# Varying a minibinder against the repressor of phenylacetic acid degradation

The target is the aryl-CoA responsive, DNA-binding transcriptional repressor of phenylacetic acid degradation from Enterobacterales.

Target sequence: MICFEAQIPLALSRAALRARVEECWHLTEQNAMYETFIQSFRPLVQLLKEAADELTPERAFHIQLLLIHFYRRVVLKDPLLPEELLPAHWAGHTARQLCINIYQRVAPAALAFVSEKGETSVGELPSPGSLYFNVLAV

Starting minibinder sequence: MSIVEYLAGLIERAYKWIKKLYKEYKKTGDQNIKHKLEVSKFLFKYYLNLFTQWSEGDPRLERFERWEKIIDKFN

Backbone model:
């Protein structure tokens, strides 16, 4: 990481340093990707709290798959700079906490879905998610 | 299978399920069915929102948006 490994001049103002780092690592664009993730997944929090009785193992599995897929797409582009180099109110912290919160709520039921299908997949019992089961069971 | 195809499948199954729930609710007035209908409508819209944001010009979007307008009338 050239900008991080380069000697950062101590004489630069905080504003000048942040601007140099933002340009080098495209932090505005990365932050926007985190904000898009937050907008996409925050609506689930209320559902998970208020309609837990309708979060069947299959629905939990689908939500977990979508959560992990889209969070990975954003995180894999993150240079993971130290906190002192990040802009104020870095959305990555919020996105991470949101991902953890949703994951913790859906993972037990999602695991039950995978375990149930592994134990009973010999039969031909159709389910709402059966079309996607083989892709996700790998 | 791409994530876009995966989302499309979820939207299609949610729509079919919502139609079945609505017919049953109209017949019975069962508040348990109404609750299932409300949750299913939320999930349909949720999957559609993800599809819209991540699918980049998929031609199925117009059909799914018409379906959203239809399910908005299922009360």

However plausible they seem, the structures and binding effects described here are computed predictions, not measurements.

## Trial 1: W54F

Replacing Trp54 with phenylalanine in the binder's second helix leaves predicted binding about the same. The tryptophan rests against the target's Phe70 and Arg73, while the smaller ring keeps only Phe70. The arginine contact therefore seems to add little. The starting design remains the baseline.

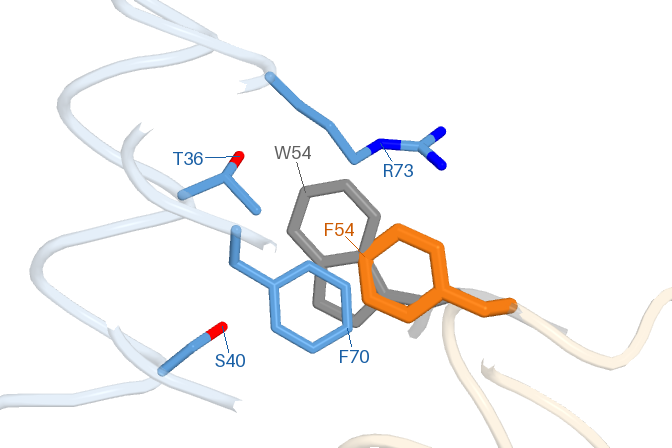
W54F beside the target's Phe70 and Arg73, with the old side chain in gray, the new one in orange and target residues in blue. Only one of the repeated predictions is pictured each time, with dashes for its possible hydrogen bonds; only those that persist from model to model count as bonds in the text.

## Trial 2: A8L and L50S

With A8L in the binder's first helix and L50S in its second, the modelled interface deteriorates sharply. Ala8 has no lasting contact with the target, and Leu50 grazes the target's Ser40, Leu66 and Phe70. The variant cannot be placed reliably, so its contacts are unknown. Polar serine may suit that mostly oily patch poorly, or the extra bulk at position 8 may disturb the binder's fold. Neither substitution is kept.

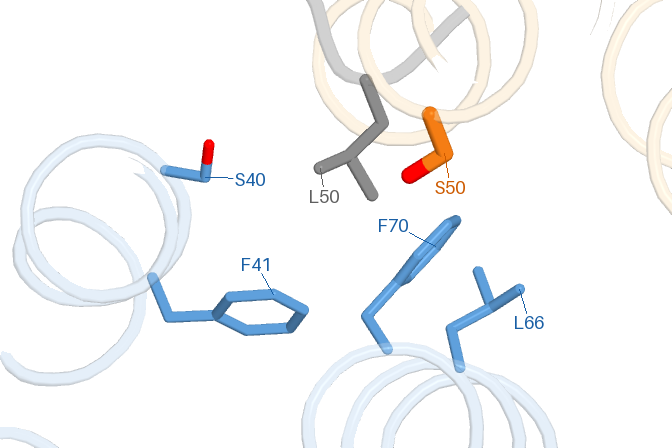
L50S among the target's Ser40, Phe41, Leu66 and Phe70.

## Trial 3: L7P and L10F

Two substitutions in the first helix, L7P and L10F, make predicted binding far weaker. In the baseline, the binder's Leu7 and Leu10 lie against the target's Leu66 and His62, respectively, but no dependable arrangement emerges for the variant. Proline lacks the backbone hydrogen that holds a helix together, making it a likely culprit, although crowding by phenylalanine could contribute. The baseline stands.

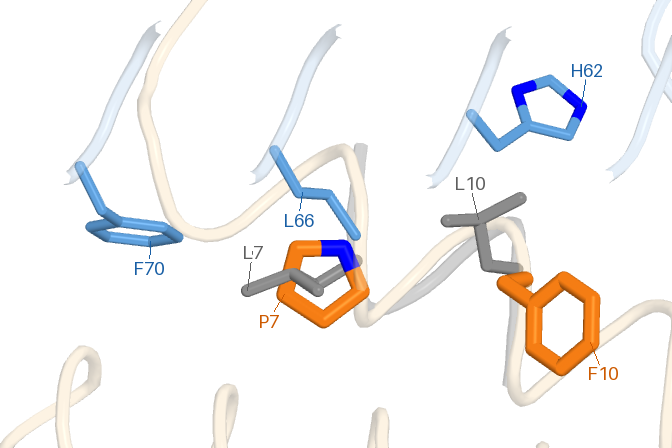
L7P and L10F laid onto the earlier design's pose, near the target's His62, Leu66 and Phe70.

## Trial 4: M1I

M1I changes the binder's first residue, and the modelled interface improves greatly. The position lies in a loop, where neither flexible methionine nor branched isoleucine holds a consistent contact with the target, so the contacts do not explain the gain. This variant becomes the baseline.

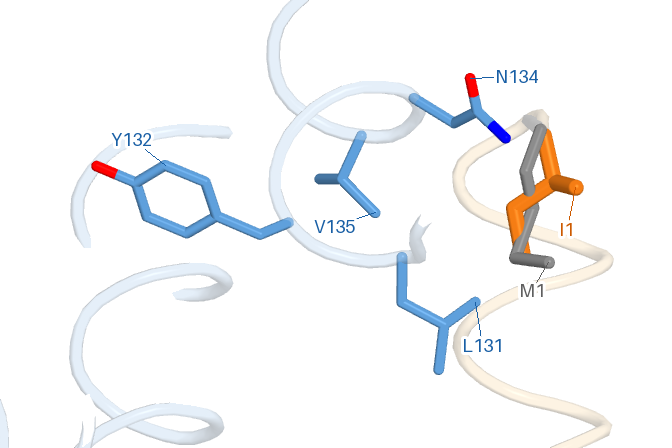
M1I shown with the target's Leu131, Tyr132, Asn134 and Val135.

## Trial 5: R13K and Y47R

Predicted binding is much weaker when R13K in the first helix accompanies Y47R in the second. Position 13 stays positive, trading a faint contact with the target's His62 for one with Glu58. The binder's Tyr47 sits against the target's Leu66, whereas arginine only brushes His62. Elsewhere, the binder's Ile3 and Leu50 gain packing, and its Tyr46 shifts its packing from the target's Ser40 to Phe41.

Exchanging an aromatic ring for a charge beside a hydrophobic residue is plausibly the larger cost, though the pair cannot be separated. Both substitutions are dropped.

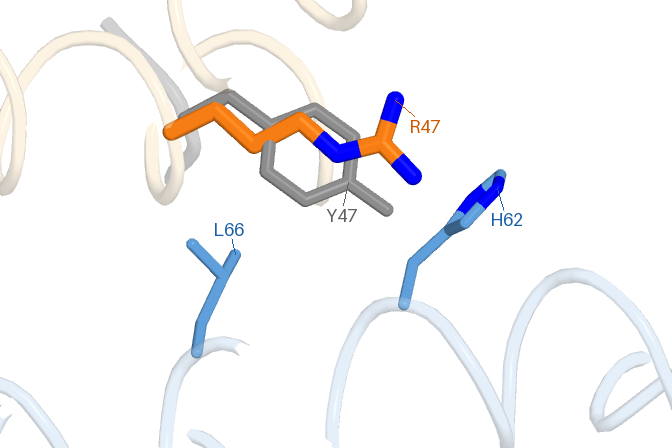
Y47R next to the target's His62 and Leu66.

## Trial 6: Y47N and L50F

Y47N and L50F fall about a turn apart on the second helix, and together they make the modelled interface deteriorate severely. The binder's new Phe50 meets the target's Ser40, Phe41 and Phe70, making fuller contact than leucine does. Short, polar Asn47, however, hardly reaches the target's Leu66. As in the previous trial, losing Tyr47 is a reasonable suspect, but it is not isolated. The baseline is unchanged.

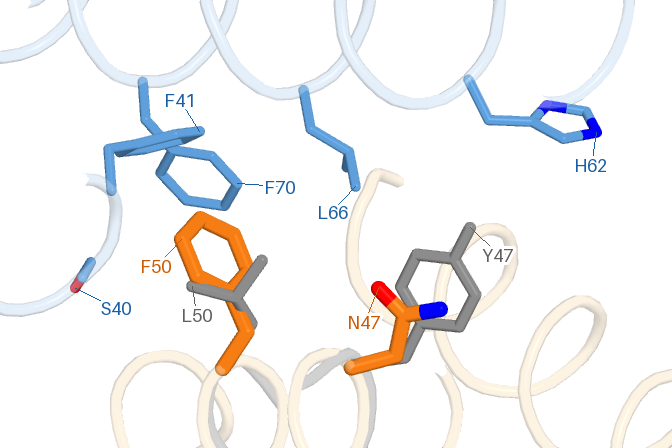
Y47N and L50F with the target's Ser40, Phe41, His62, Leu66 and Phe70.

## Trial 7: I1S and Y6A

Combining I1S at the binder's tip with Y6A in its first helix gives far weaker predicted binding. Tyr6 hydrogen-bonds to the target's His62 and covers Leu65 and Leu66, and alanine does neither. Position 1 still has no stable partner. The binder's Ile3 gains contact with the target's Leu66, while its His35 leaves the target's Glu54.

Removing the tyrosine is an obvious possible cost, but the variant also gives up the helpful Ile1, so both may matter. Neither substitution carries forward.

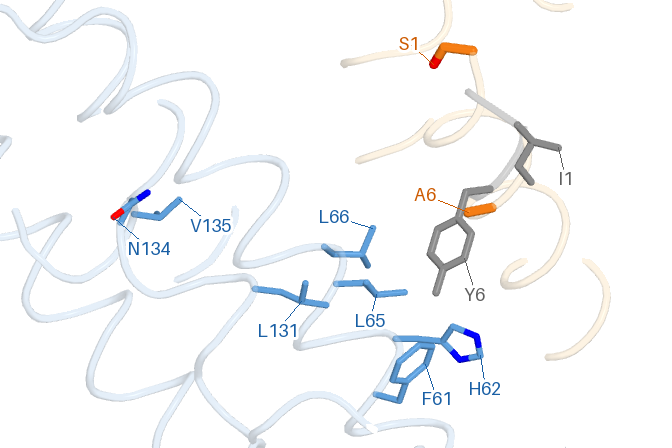
I1S and Y6A with target residues including His62, Leu65, Leu66 and Leu131.

## Trial 8: L7Y and K36H

The modelled interface deteriorates drastically with L7Y in the first helix and K36H in the second. In the baseline, Leu7 leans on the target's Leu66, and Lys36 forms a salt bridge with the target's Glu54. The variant yields no trustworthy bound structure. Tyrosine may be too large for position 7, and histidine, being shorter and mostly neutral, is probably a poor stand-in for lysine opposite an acid. The pair is set aside.

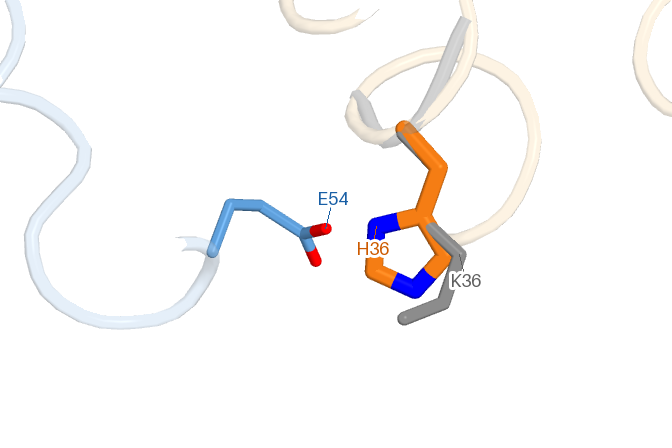
K36H laid onto the earlier design's pose, beside the target's Glu54.

## Trial 9: Y6L

On its own, Y6L makes predicted binding weaker. Leucine only skims the target's His62, Leu65 and Leu66, and it cannot form the tyrosine's hydrogen bond to His62. An added contact between the binder's Ile3 and the target's Leu66 does not make up for it. Hydrophobicity alone appears insufficient at this first-helix position, where the ring's reach, its hydroxyl or both seem to count. The baseline keeps Tyr6.

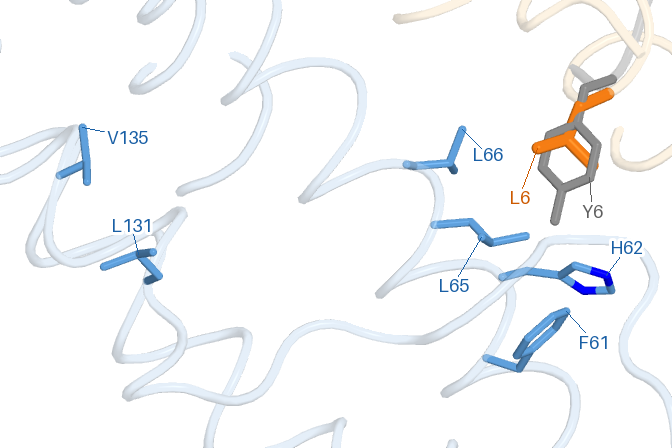
Y6L facing the target's Phe61, His62, Leu65 and Leu66.

## Trial 10: Y46F and W54A

With Y46F and W54A, both in the second helix, the modelled interface improves. Tyr46 hydrogen-bonds to the backbone of the target's Ser40 and lies against Ser40 and Leu44. Phenylalanine gives up that bond and settles against Phe41 and Leu44. Ala54 retains only a trace of the tryptophan's contact with the target's Phe70 and Arg73.

Other binder residues adjust: Leu7 reaches the target's Phe70, Val39 reaches its Leu47, and His35 moves from its Glu54 to Ala51. A wholly nonpolar ring at 46, less bulk at 54, or both may let the helices seat better. The pair joins M1I in the new baseline.

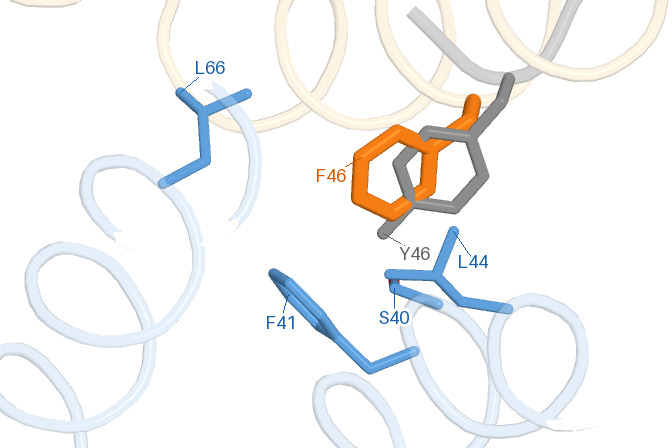
Y46F among the target's Ser40, Phe41, Leu44 and Leu66.

## Trial 11: V39T and S40E

Predicted binding holds steady after the adjacent second-helix substitutions V39T and S40E. The more polar Thr39 keeps valine's contact with the target's Glu54 but loses Leu47. At binder position 40, a hydrogen bond to the target's Arg59 becomes a salt bridge. The effects may cancel or may each be small, and the baseline stays.

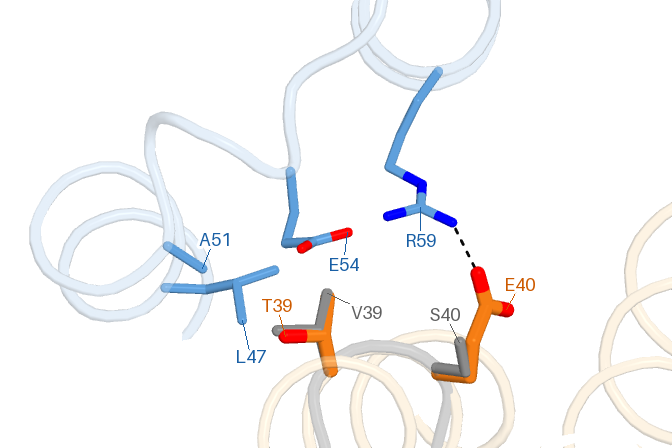
V39T and S40E with the target's Leu47, Ala51, Glu54 and Arg59.

## Trial 12: L7S and L43F

L7S in the first helix and L43F in the second leave the modelled interface about as good as before. Ser7 lets go of the target's Leu66 and Phe70, while Phe43 keeps the target's Leu47 and Arg59 and adds Leu44 and Ile63. The binder's His35 swaps its bond to the target's Asp53 for contact with Glu54, and its Val39 loses the target's Leu47.

Broader packing on one helix may offset the loss on the other. Leu7 is evidently replaceable in this setting, but neither substitution is retained.

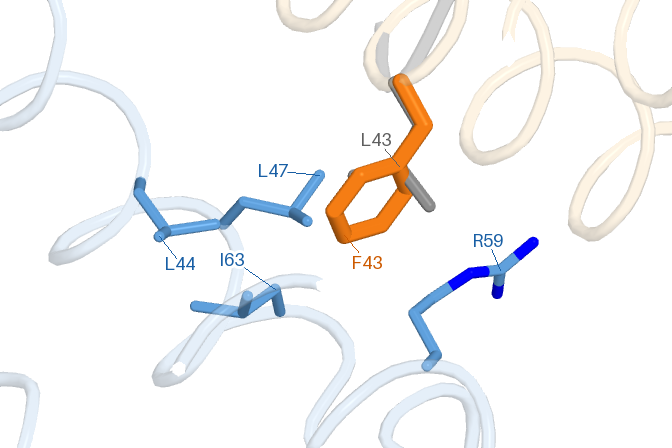
L43F surrounded by the target's Leu44, Leu47, Arg59 and Ile63.

## Trial 13: H35N and Q53G

H35N and Q53G, toward opposite ends of the second helix, produce no clear change in predicted binding. His35 touches the target's Ala51 and hydrogen-bonds to Asp53, and the binder's Gln53 hydrogen-bonds to the target's Ser40. Neither replacement maintains a contact. These bonds may be worth little because water can satisfy the same groups. The baseline remains in place.

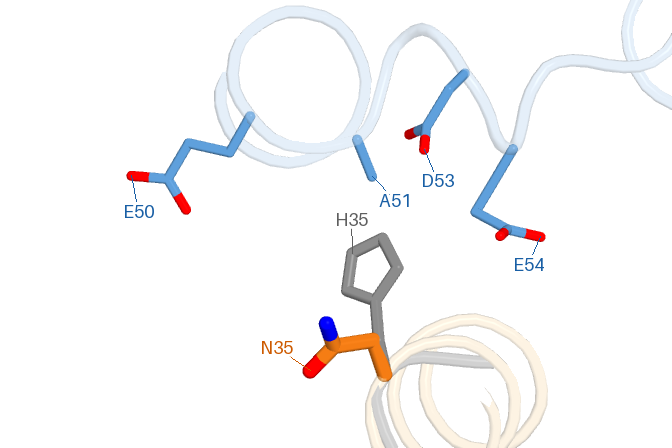
H35N near the target's Glu50, Ala51, Asp53 and Glu54.

## Trial 14: H35R and F42V

The modelled interface neither improves nor deteriorates appreciably with H35R and F42V in the second helix. Arg35 replaces histidine's contacts with salt bridges to the target's Asp53 and Glu54. Phe42 spans the target's Pro43, Leu44 and Leu47, but valine reaches only Leu47, while the binder's Phe46 picks up the target's Leu66. Better charge pairing may balance the smaller hydrophobic footprint. The pair is not adopted.

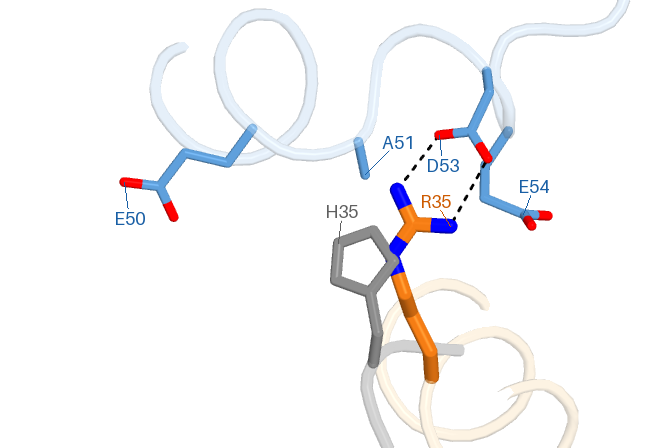
H35R opposite the target's Glu50, Ala51, Asp53 and Glu54.

## Trial 15: A54Y

A54Y returns an aromatic ring to position 54, and predicted binding is essentially unchanged. Where alanine scarcely meets the target, tyrosine lies against its His69, Phe70 and Arg73 and hydrogen-bonds to His69 and Arg73. Meanwhile, the binder's Ile3 loses the target's Phe70. Together with W54F, this suggests that extra contacts here bring little net benefit. Ala54 stays in the baseline.

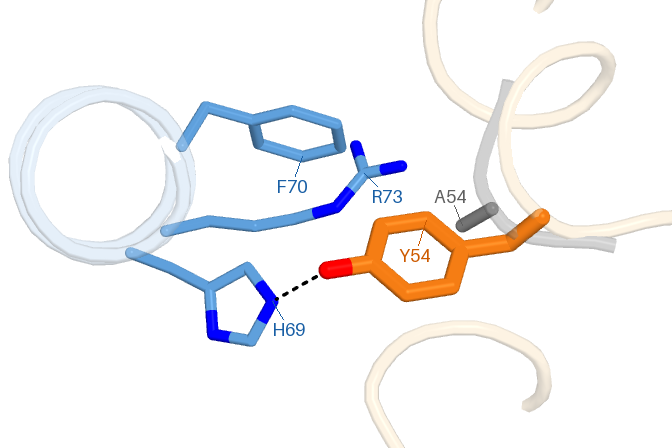
A54Y alongside the target's His69, Phe70 and Arg73.

## Trial 16: S40K

After S40K in the binder's second helix, predicted binding stays roughly level. Serine's hydrogen bond to the target's Arg59 gives way to a positive charge near that arginine, and the binder's His35 gains contact with the target's Glu54. Flexible lysine may ease the repulsion by keeping its charge in water. Since glutamate is also tolerated alongside V39T, the position seems fairly indifferent to charge. The baseline keeps serine.

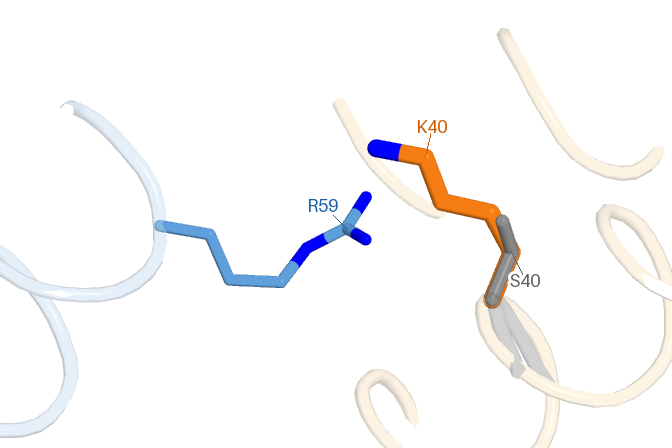
S40K beside the target's Arg59.

## The resulting design

The best design overall comes from trial 10 and carries M1I, Y46F and W54A. Its predicted binding is far stronger than that of the starting design, and its interface is modelled with confidence.

Final sequence: ISIVEYLAGLIERAYKWIKKLYKEYKKTGDQNIKHKLEVSKFLFKFYLNLFTQASEGDPRLERFERWEKIIDKFN

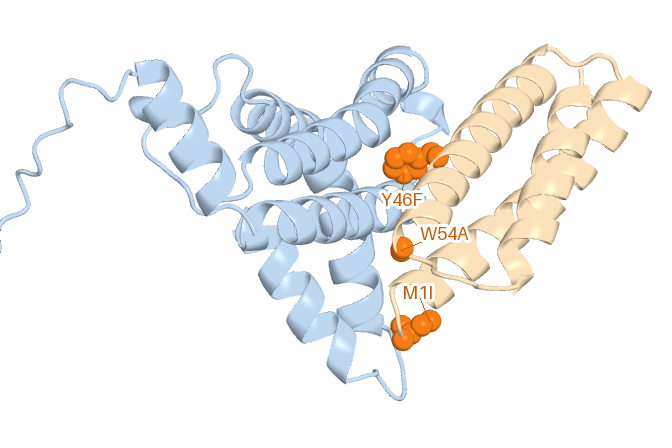
The whole final complex, with the target in pale blue, the binder in pale orange and the side chains that differ from the start as orange spheres.

## What this target wants from a binder

The predictions favor two helices that cover the target's hydrophobic surface around Phe41, Leu44, Leu47, Leu66 and Phe70. On the binder's first helix, Ile3, Leu7 and Leu10 supply nonpolar packing around Tyr6. That tyrosine combines an aromatic face with a hydrogen bond to the target's His62, and it outperforms leucine in a direct comparison. Isoleucine is strongly favored over methionine at binder position 1, for reasons the contacts do not reveal.

On the second helix, the binder's Phe42, Leu43, Phe46, Tyr47 and Leu50 form the hydrophobic face. Phe46 and a small residue at 54 are favored as a pair. Keeping a ring at 47, a nonpolar side chain at 50 and Lys36 opposite the target's Glu54 looks prudent, although that evidence comes from paired substitutions. The binder's Arg13 adds a salt bridge to the target's Glu58.

Binder positions 35, 40, 53 and 54 are more permissive, and variants that add salt bridges or hydrogen bonds at 35, 40 or 54 show no clear predicted gain. The predictions argue against shrinking Tyr6 and, less directly, against proline or tyrosine at 7, arginine or asparagine at 47, and serine at 50.